Mutating an antibody Fv against a bacterial sterol-binding protein

The target is a bacterial sterol-binding protein: MSLEDLQQKLAMKARTSPPLGKTVKFDLGADGALRIEGQTVLVDAGAPADTTITMTRVNFEKLLAGDLDPTLAFMTGKLKVAGDMGVAMKLSSLLED

The starting Fv, with heavy (HC) and light (LC) chains each numbered sequentially: VH: QVQLQQSGPELVRPGVSVKISCKGSGYTFTKYSLHWVKQSHAKSLEWIGVFKLRSGKTNYNQKFKGRATMTVDKSSSTAYMELARLTSEDSAIYYCARLIRNFEKGIGMAYWGQGTSVTVSS VL: DIVLTQSPASLAVSLGQRATISCRASESPDDDEPVAYNWFQQKPGQPPKLLISAASIRQSGVPARFIGSGSGTDFSLNIHPVEEDDTAMYFCQQYSLRPTTFGGGTKLEIK

A model of the two together, with the target as the first chain:
Amino acid sequence: MSLEDLQQKLAMKARTSPPLGKTVKFDLGADGALRIEGQTVLVDAGAPADTTITMTRVNFEKLLAGDLDPTLAFMTGKLKVAGDMGVAMKLSSLLED
Amino acid sequence: QVQLQQSGPELVRPGVSVKISCKGSGYTFTKYSLHWVKQSHAKSLEWIGVFKLRSGKTNYNQKFKGRATMTVDKSSSTAYMELARLTSEDSAIYYCARLIRNFEKGIGMAYWGQGTSVTVSS
Amino acid sequence: DIVLTQSPASLAVSLGQRATISCRASESPDDDEPVAYNWFQQKPGQPPKLLISAASIRQSGVPARFIGSGSGTDFSLNIHPVEEDDTAMYFCQQYSLRPTTFGGGTKLEIK
């Protein structure tokens, strides 16, 4: 999937959930990054965020498809959190299929 | 206080269906997945399936697919599991359980209904 | 399906001693299919109660004497010191998006 396709999928989830109240960045490494600000999802241009979630693009695709549980991914190291853990906990609710 | 209240005991003949209810209270019903679990006389636990209330999607254990049907009524905060074509091997206690999912507490079935006894006798 | 083998099937332990319950998974989880391992306690006439999630995380209200540990395919629940209230069945579970499965159970009795 393209980064723009992933952006649209993440945006649909963000629109149907309460705002996180903080900025969240999804760092996919060489495959790029997305960020959530309020209920808006943007392609990240390198700006700082309150919380950074790091994972592979393949695992991020599975996460958005409901084929990877965010809590399981965190517990097994497939989803890494830097910054505000409280935001990460709210994020699992947003990403829950 | 989170509570899952299940319907009462069922005594049925082989070949019919049973429909068990599970009413959730003390939380936002549509935010959490509900699981169904069978416990047989040997005390073994078997997962039947999950209803993911946020998406409306279901996943079934292949063993029960085609016989078990999970539905919900969001307006009454009540989930249902219907099991068809019952045999004596279906005599068991059936539970609904709410999954908790938390980066600090992990993932698990933290809240359970009291159980519904189903007896299939000829 | 991941088969969980619990041992022993029953265990009698003197008050104040240590009880150890083992759970072995038939296969290791891989990177594409993450799995969490949980422990439940079940007393007669009651539903299962979640004690431990993710191998070692105690749930709210669970006493510190319940210690879960393990990794890969081998997991254990240690109860020390054992108290009379601990008389129950204990089940391990692997939770995943695949069919989640349970161990066969271990009956703990206090002598």

All structures and binding effects here come from computational prediction, not from experiments.

The first mutant is LC p.Asp30Pro/p.Ala55Val/p.Leu97Phe. LC Asp30 grazes target Lys78, LC Ala55 has no consistent contact, and LC Leu97, in CDR-L3, rests on target Asp67 and Leu68. When these mutations enter the starting design, predicted binding is greatly weakened. No reliable complex emerges, so the cause is unclear, and the start remains the running best.

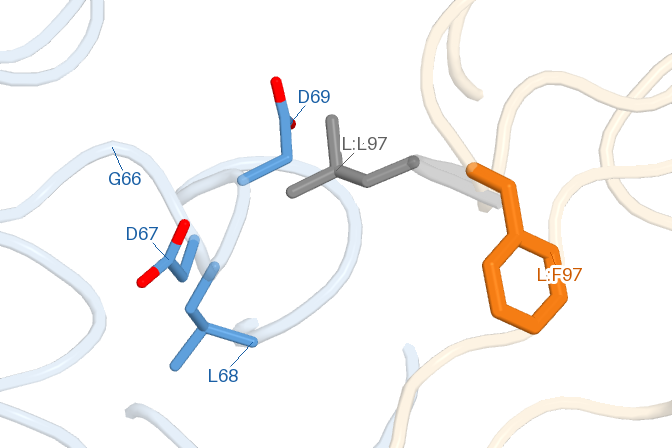
LC p.Leu97Phe near target Asp67 and Leu68, with the old side chain gray, the new one orange and target residues blue. Dashes in these pictures mark polar contacts in a single prediction; the description keeps to bonds found in a majority of the models.

HC p.Phe103Ser/p.Ile107Lys changes CDR-H3. HC Phe103 sits against target Pro70, Thr71, Phe74, Val81, Met85, Ala88 and Met89, and HC Ile107 against target Leu72. The pair sharply weakens modelled binding and leaves the pose uncertain. A small hydroxyl and a charged amine are probably poor partners for this greasy, mostly helical surface.

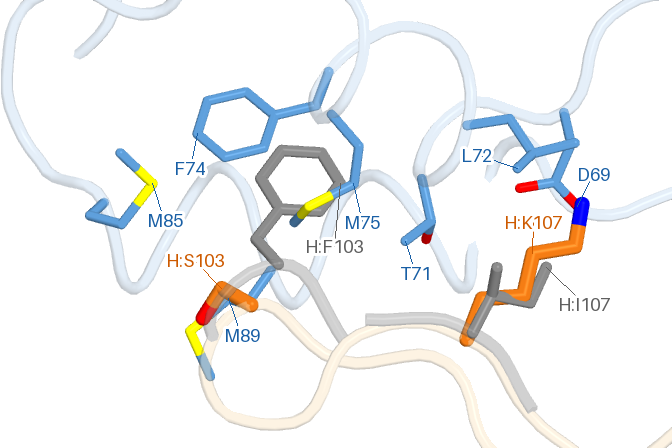
HC p.Phe103Ser/p.Ile107Lys overlaid on the earlier pose, near target Leu72, Phe74 and Met89.

HC p.Lys52Tyr replaces a CDR-H2 lysine that forms a salt bridge with Asp97, the target's C-terminal residue. For this mutant, predicted binding deteriorates badly. No dependable pose results, but a flexible cation plausibly suits this acidic end better than a bulky neutral ring.

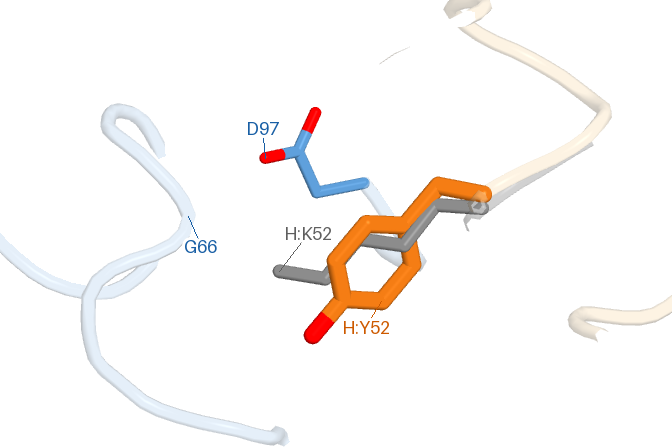
HC p.Lys52Tyr overlaid on the earlier pose, near target Gly66 and Asp97.

HC p.Phe103Leu comes with LC p.Asp31Arg/p.Tyr95Gly. HC Phe103 covers the hydrophobic patch, LC Asp31 holds target Lys78 by a salt bridge and a backbone hydrogen bond, and LC Tyr95 leans on target Leu72. The combination is predicted to render the binder far less potent. Its placement is unresolved; reduced packing and an arginine facing a lysine could both contribute.

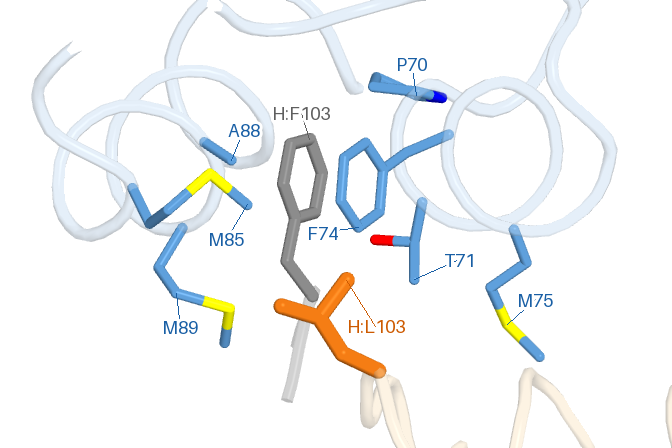
HC p.Phe103Leu among target Phe74, Met85 and Met89.

HC p.Arg54Lys is paired with LC p.Arg98Lys. HC Arg54 hydrogen-bonds to the backbone of target Ser93 and lies against target Glu96 and Asp97, while LC Arg98 has no stable partner. This mutant is expected to gain affinity and becomes the running best. HC Lys54 keeps the backbone bond, and HC Ser55 and Arg101 gain hydrogen bonds to target Asp97, although HC Lys52 loses its salt bridge. LC Lys98 stays unengaged. The rearranged grip on the target's tail may explain the gain.

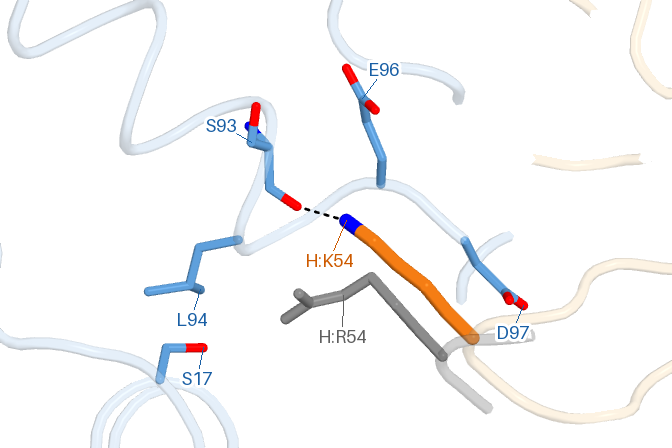
HC p.Arg54Lys beside target Ser93, Glu96 and Asp97.

HC p.Phe103His alters the ring now touching target Thr71, Phe74, Met85, Met89 and Ser92. When it is introduced into the running best, computed binding falls steeply, with no trustworthy pose. As a lone mutation it shows that this position matters: the smaller, more polar imidazole apparently cannot stand in for a phenyl ring.

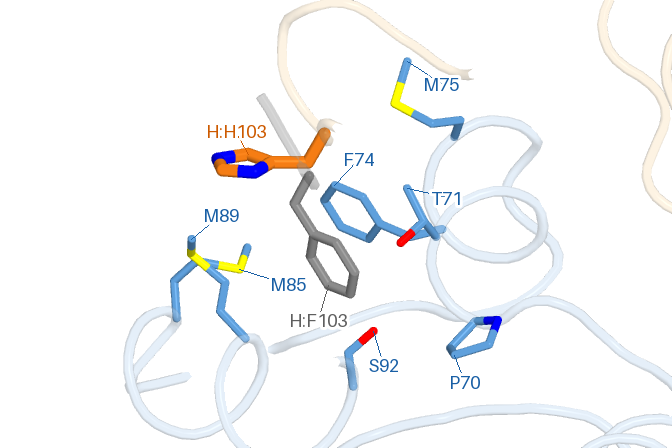
HC p.Phe103His among target Thr71, Phe74, Met85 and Met89.

In HC p.Lys54Phe/p.Glu104Arg, the outgoing lysine bonds to the backbone of target Ser93 and the glutamate rests on target Met89. These mutations greatly weaken predicted binding. HC Phe54 touches target Ser93 without a hydrogen bond, HC Arg104 only brushes target Met75, and HC Ser55 and Arg101 lose their hydrogen bonds to target Asp97. Unravelling that polar network is a likely cause.

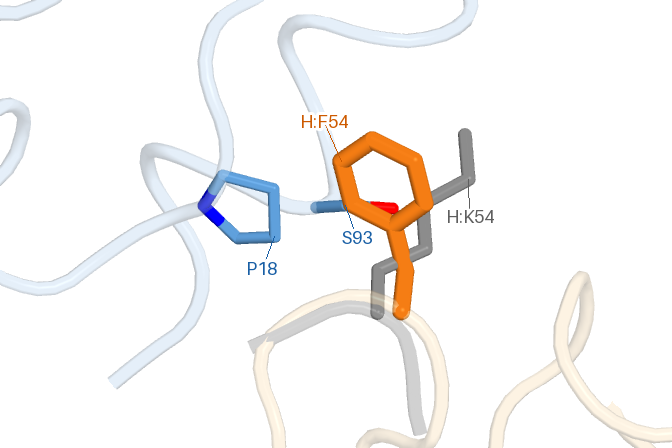
HC p.Lys54Phe near target Pro18 and Ser93, with the old binder overlaid on the new pose.

HC p.Lys57Glu accompanies LC p.Pro34Arg. HC Lys57 skims target Ala65 and Asp97, while LC Pro34, in CDR-L1, nestles against target Leu68, Leu72, Thr76 and Lys78. For this mutant, modelled binding deteriorates severely. LC Arg34 finds no lasting contact, HC Glu57 grazes target Asp97, and HC Arg101 and LC Asp31 lose backbone bonds. Lost proline packing and an acid near the acidic tail probably outweigh some new packing elsewhere.

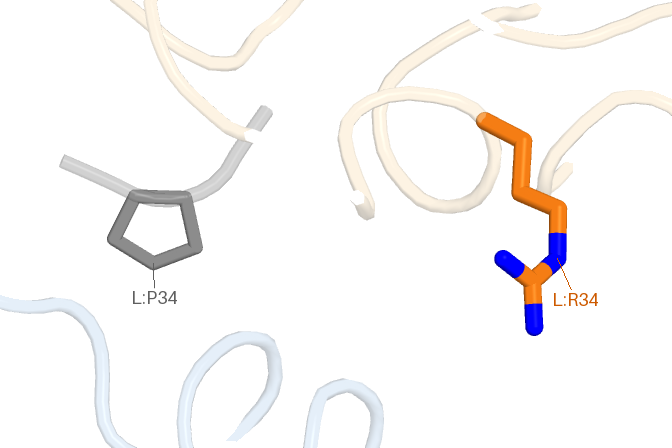
LC p.Pro34Arg, with the old binder overlaid on the new pose and no target residue near enough to draw.

HC p.Ser55Glu/p.Ile107Ala replaces a serine hydrogen-bonded to target Asp97 and the isoleucine on target Leu72. In the prediction, this renders the binder much less potent. The pose shifts: HC Ala107 meets target Asp69, HC Glu55 disengages, and HC Arg101 loses its salt bridge to target Glu96. Charge repulsion and a smaller hydrophobic side chain may share the blame.

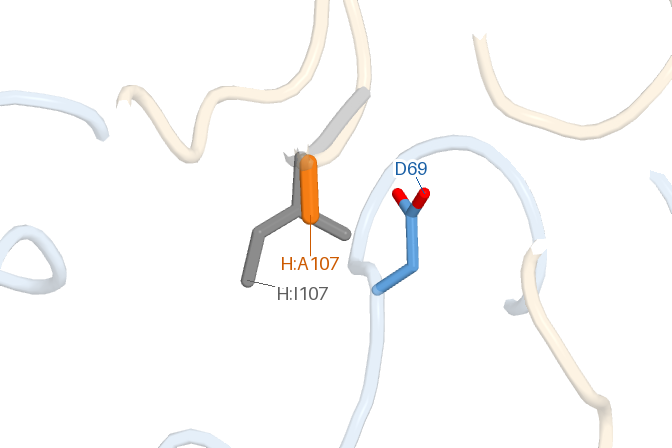
HC p.Ile107Ala near target Asp69, with the old binder overlaid on the new pose.

HC p.Asn102Tyr/p.Phe103Tyr comes with LC p.Asp31Pro. HC Asn102 lightly touches target Thr71 and Met75, HC Phe103 occupies the hydrophobic patch, and LC Asp31 makes a backbone bond to target Lys78. The mutant is expected to lose a great deal of affinity, and has no convincing pose. Possible reasons include crowding, a buried hydroxyl and proline's constraint on the backbone.

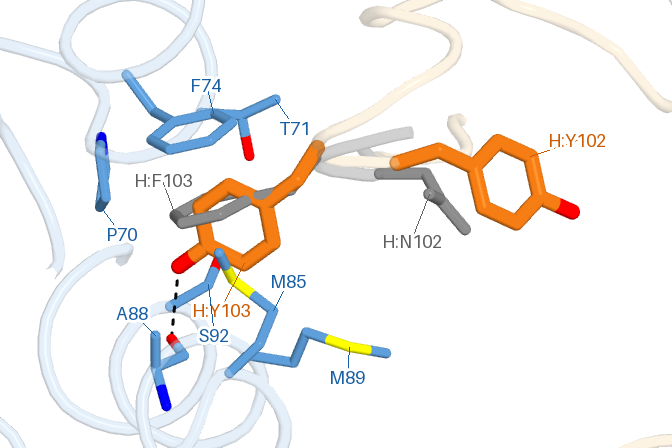
HC p.Asn102Tyr/p.Phe103Tyr near target Thr71, Phe74 and Met89.

LC p.Leu97Asp changes the leucine lying against target Asp67. When it is introduced, predicted binding improves, making this the running best. LC Asp97 contacts target Asp67, Leu68 and Asp69 and hydrogen-bonds to the backbone of the last, while LC Asp31 regains its salt bridge to target Lys78. These gains seem to outweigh the nearby like charge of target Asp69.

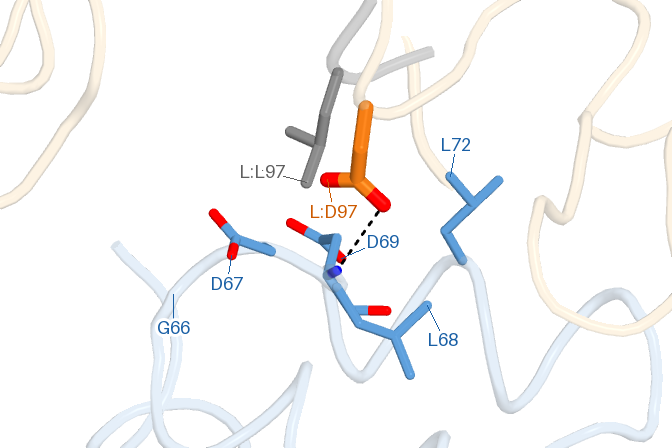
LC p.Leu97Asp beside target Asp67, Leu68 and Asp69.

HC p.Tyr32His/p.Lys57Arg/p.Glu104Leu involves peripheral residues: HC Tyr32 has no regular contact, HC Lys57 skims target Ala65 and Asp97, and HC Glu104 now grazes target Met75. The set strengthens computed binding and is carried forward. HC Arg57 forms salt bridges with target Asp67 and Asp97 and bonds to the backbone of target Ala65. HC Leu104 brushes target Met75 and Met89, and HC His32 remains uninvolved. Arginine's broad guanidinium group offers a plausible explanation, though no mutation is isolated.

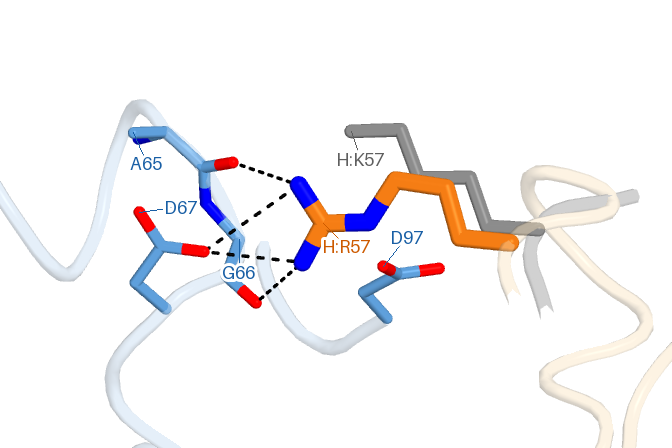
HC p.Lys57Arg near target Ala65, Asp67 and Asp97.

HC p.Lys52Tyr is now combined with LC p.Pro34Asp/p.Arg58Leu. HC Lys52 rests on target Asp97, LC Pro34 on target Leu68, Leu72, Thr76 and Lys78, and LC Arg58 has no steady partner. For this mutant, predicted binding deteriorates. HC Tyr52 still touches target Asp97, and LC Asp34 bonds to target Thr76 and Lys78 but leaves target Leu68. HC Lys54 also loses a salt bridge to target Glu96. The new polar contacts apparently cannot repay the lost packing and reduced positive charge.

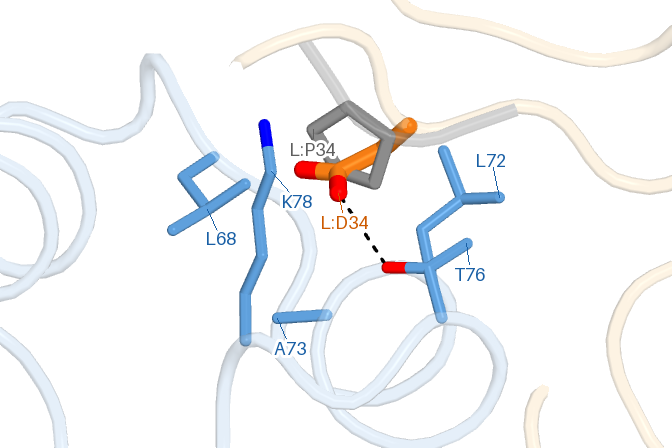
LC p.Pro34Asp near target Leu68, Leu72, Thr76 and Lys78.

HC p.Ile107Leu with LC p.Pro34Ala changes the same proline and the isoleucine now against target Asp69, Thr71 and Leu72. The pair is predicted to leave the binder about equally potent, and is not kept. HC Leu107 retains those partners, while LC Ala34 keeps only target Leu72 and Lys78. Both remain nonpolar, and new hydrogen bonds elsewhere may offset the lost contacts.

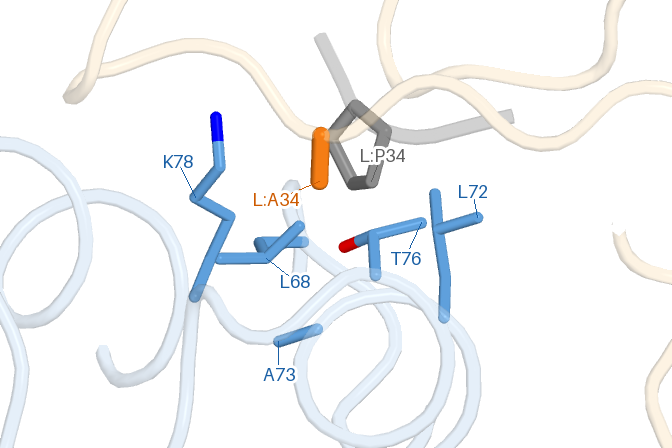
LC p.Pro34Ala near target Leu68, Leu72, Thr76 and Lys78.

LC p.Ser96Ala/p.Pro99Ser alters CDR-L3, where the serine just reaches target Leu72 and the proline has no persistent contact. This mutant is expected to gain affinity and becomes the running best. Neither new residue adds a contact, but LC Lys98 gains a salt bridge to target Asp67, LC Asp31 a backbone bond to target Lys78, and HC Phe103 contact with target Val81, while some other contacts lapse. The benefit may be indirect, through loop shape.

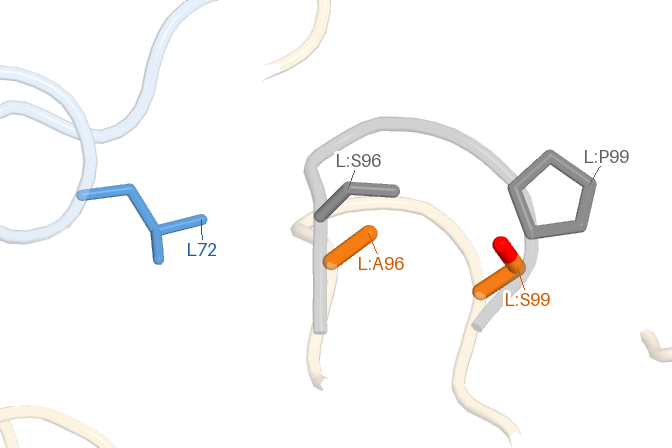
LC p.Ser96Ala/p.Pro99Ser with target Leu72.

In HC p.Arg101Ala/p.Gly106Pro, the outgoing arginine pairs with target Asp69 and Glu96 and bonds to the backbone of target Asp97, while the glycine grazes target Thr71 and Met75. When both mutations enter the running best, modelled binding is drastically weakened, with no settled pose. Removing the bridging charge is a likely cause, though proline could also distort CDR-H3.

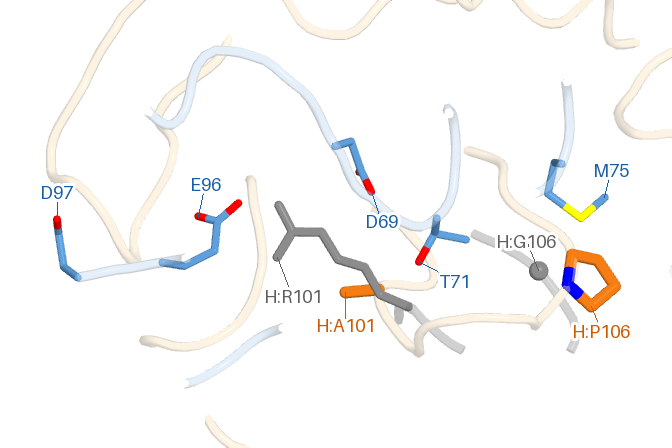
HC p.Arg101Ala/p.Gly106Pro near target Asp69, Thr71, Glu96 and Asp97.

LC p.Asp97Ser replaces the aspartate lying against the like-charged target Asp69. The mutation leaves predicted binding essentially as is, and the running best stays. LC Ser97 only brushes target Asp69 and Leu72, so relief of repulsion may balance the lost packing.

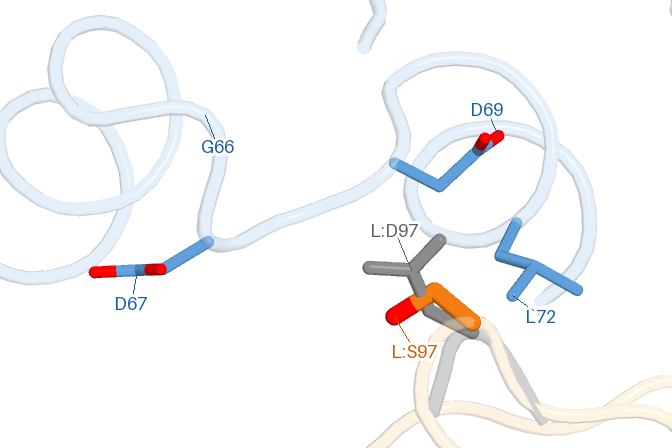
LC p.Asp97Ser near target Asp67, Asp69 and Leu72.

The overall best carries HC p.Tyr32His/p.Arg54Lys/p.Lys57Arg/p.Glu104Leu and LC p.Ser96Ala/p.Leu97Asp/p.Arg98Lys/p.Pro99Ser, and is predicted to bind far better than the start: VH: QVQLQQSGPELVRPGVSVKISCKGSGYTFTKHSLHWVKQSHAKSLEWIGVFKLKSGRTNYNQKFKGRATMTVDKSSSTAYMELARLTSEDSAIYYCARLIRNFLKGIGMAYWGQGTSVTVSS VL: DIVLTQSPASLAVSLGQRATISCRASESPDDDEPVAYNWFQQKPGQPPKLLISAASIRQSGVPARFIGSGSGTDFSLNIHPVEEDDTAMYFCQQYADKSTTFGGGTKLEIK

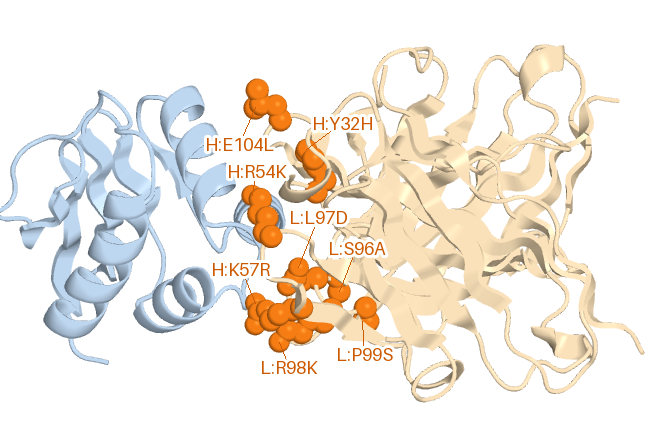
The final complex, with the target pale blue, the binder pale orange and side chains that differ from the start as orange spheres.

The predictions favor a hydrophobic anchor flanked by complementary charges. The anchor is HC Phe103, on the patch around target Phe74, Met85 and Met89. Beside it, isoleucine or leucine at HC 107 and tyrosine at LC 95 cover target Leu72, helped by a compact nonpolar residue, proline or alanine, at LC 34.

Target Asp67, Asp69, Glu96 and Asp97 appear to want cations and hydrogen-bond donors: HC Lys52, Lys54, Ser55, Arg57 and Arg101, plus LC Lys98. Target Lys78 and Lys62 take the opposite charge from LC Asp31 and Asp32. At LC 97, a small polar side chain is favored, with aspartate and serine doing about equally well.

The clearest things to avoid, each predicted to weaken binding on its own, are histidine at HC 103 and tyrosine at HC 52. Combined mutants also argue, less directly, against other replacements of HC Phe103, removing HC Arg101, putting acids or aromatics on the contact face of CDR-H2, and placing a charge at LC 34 or HC 107.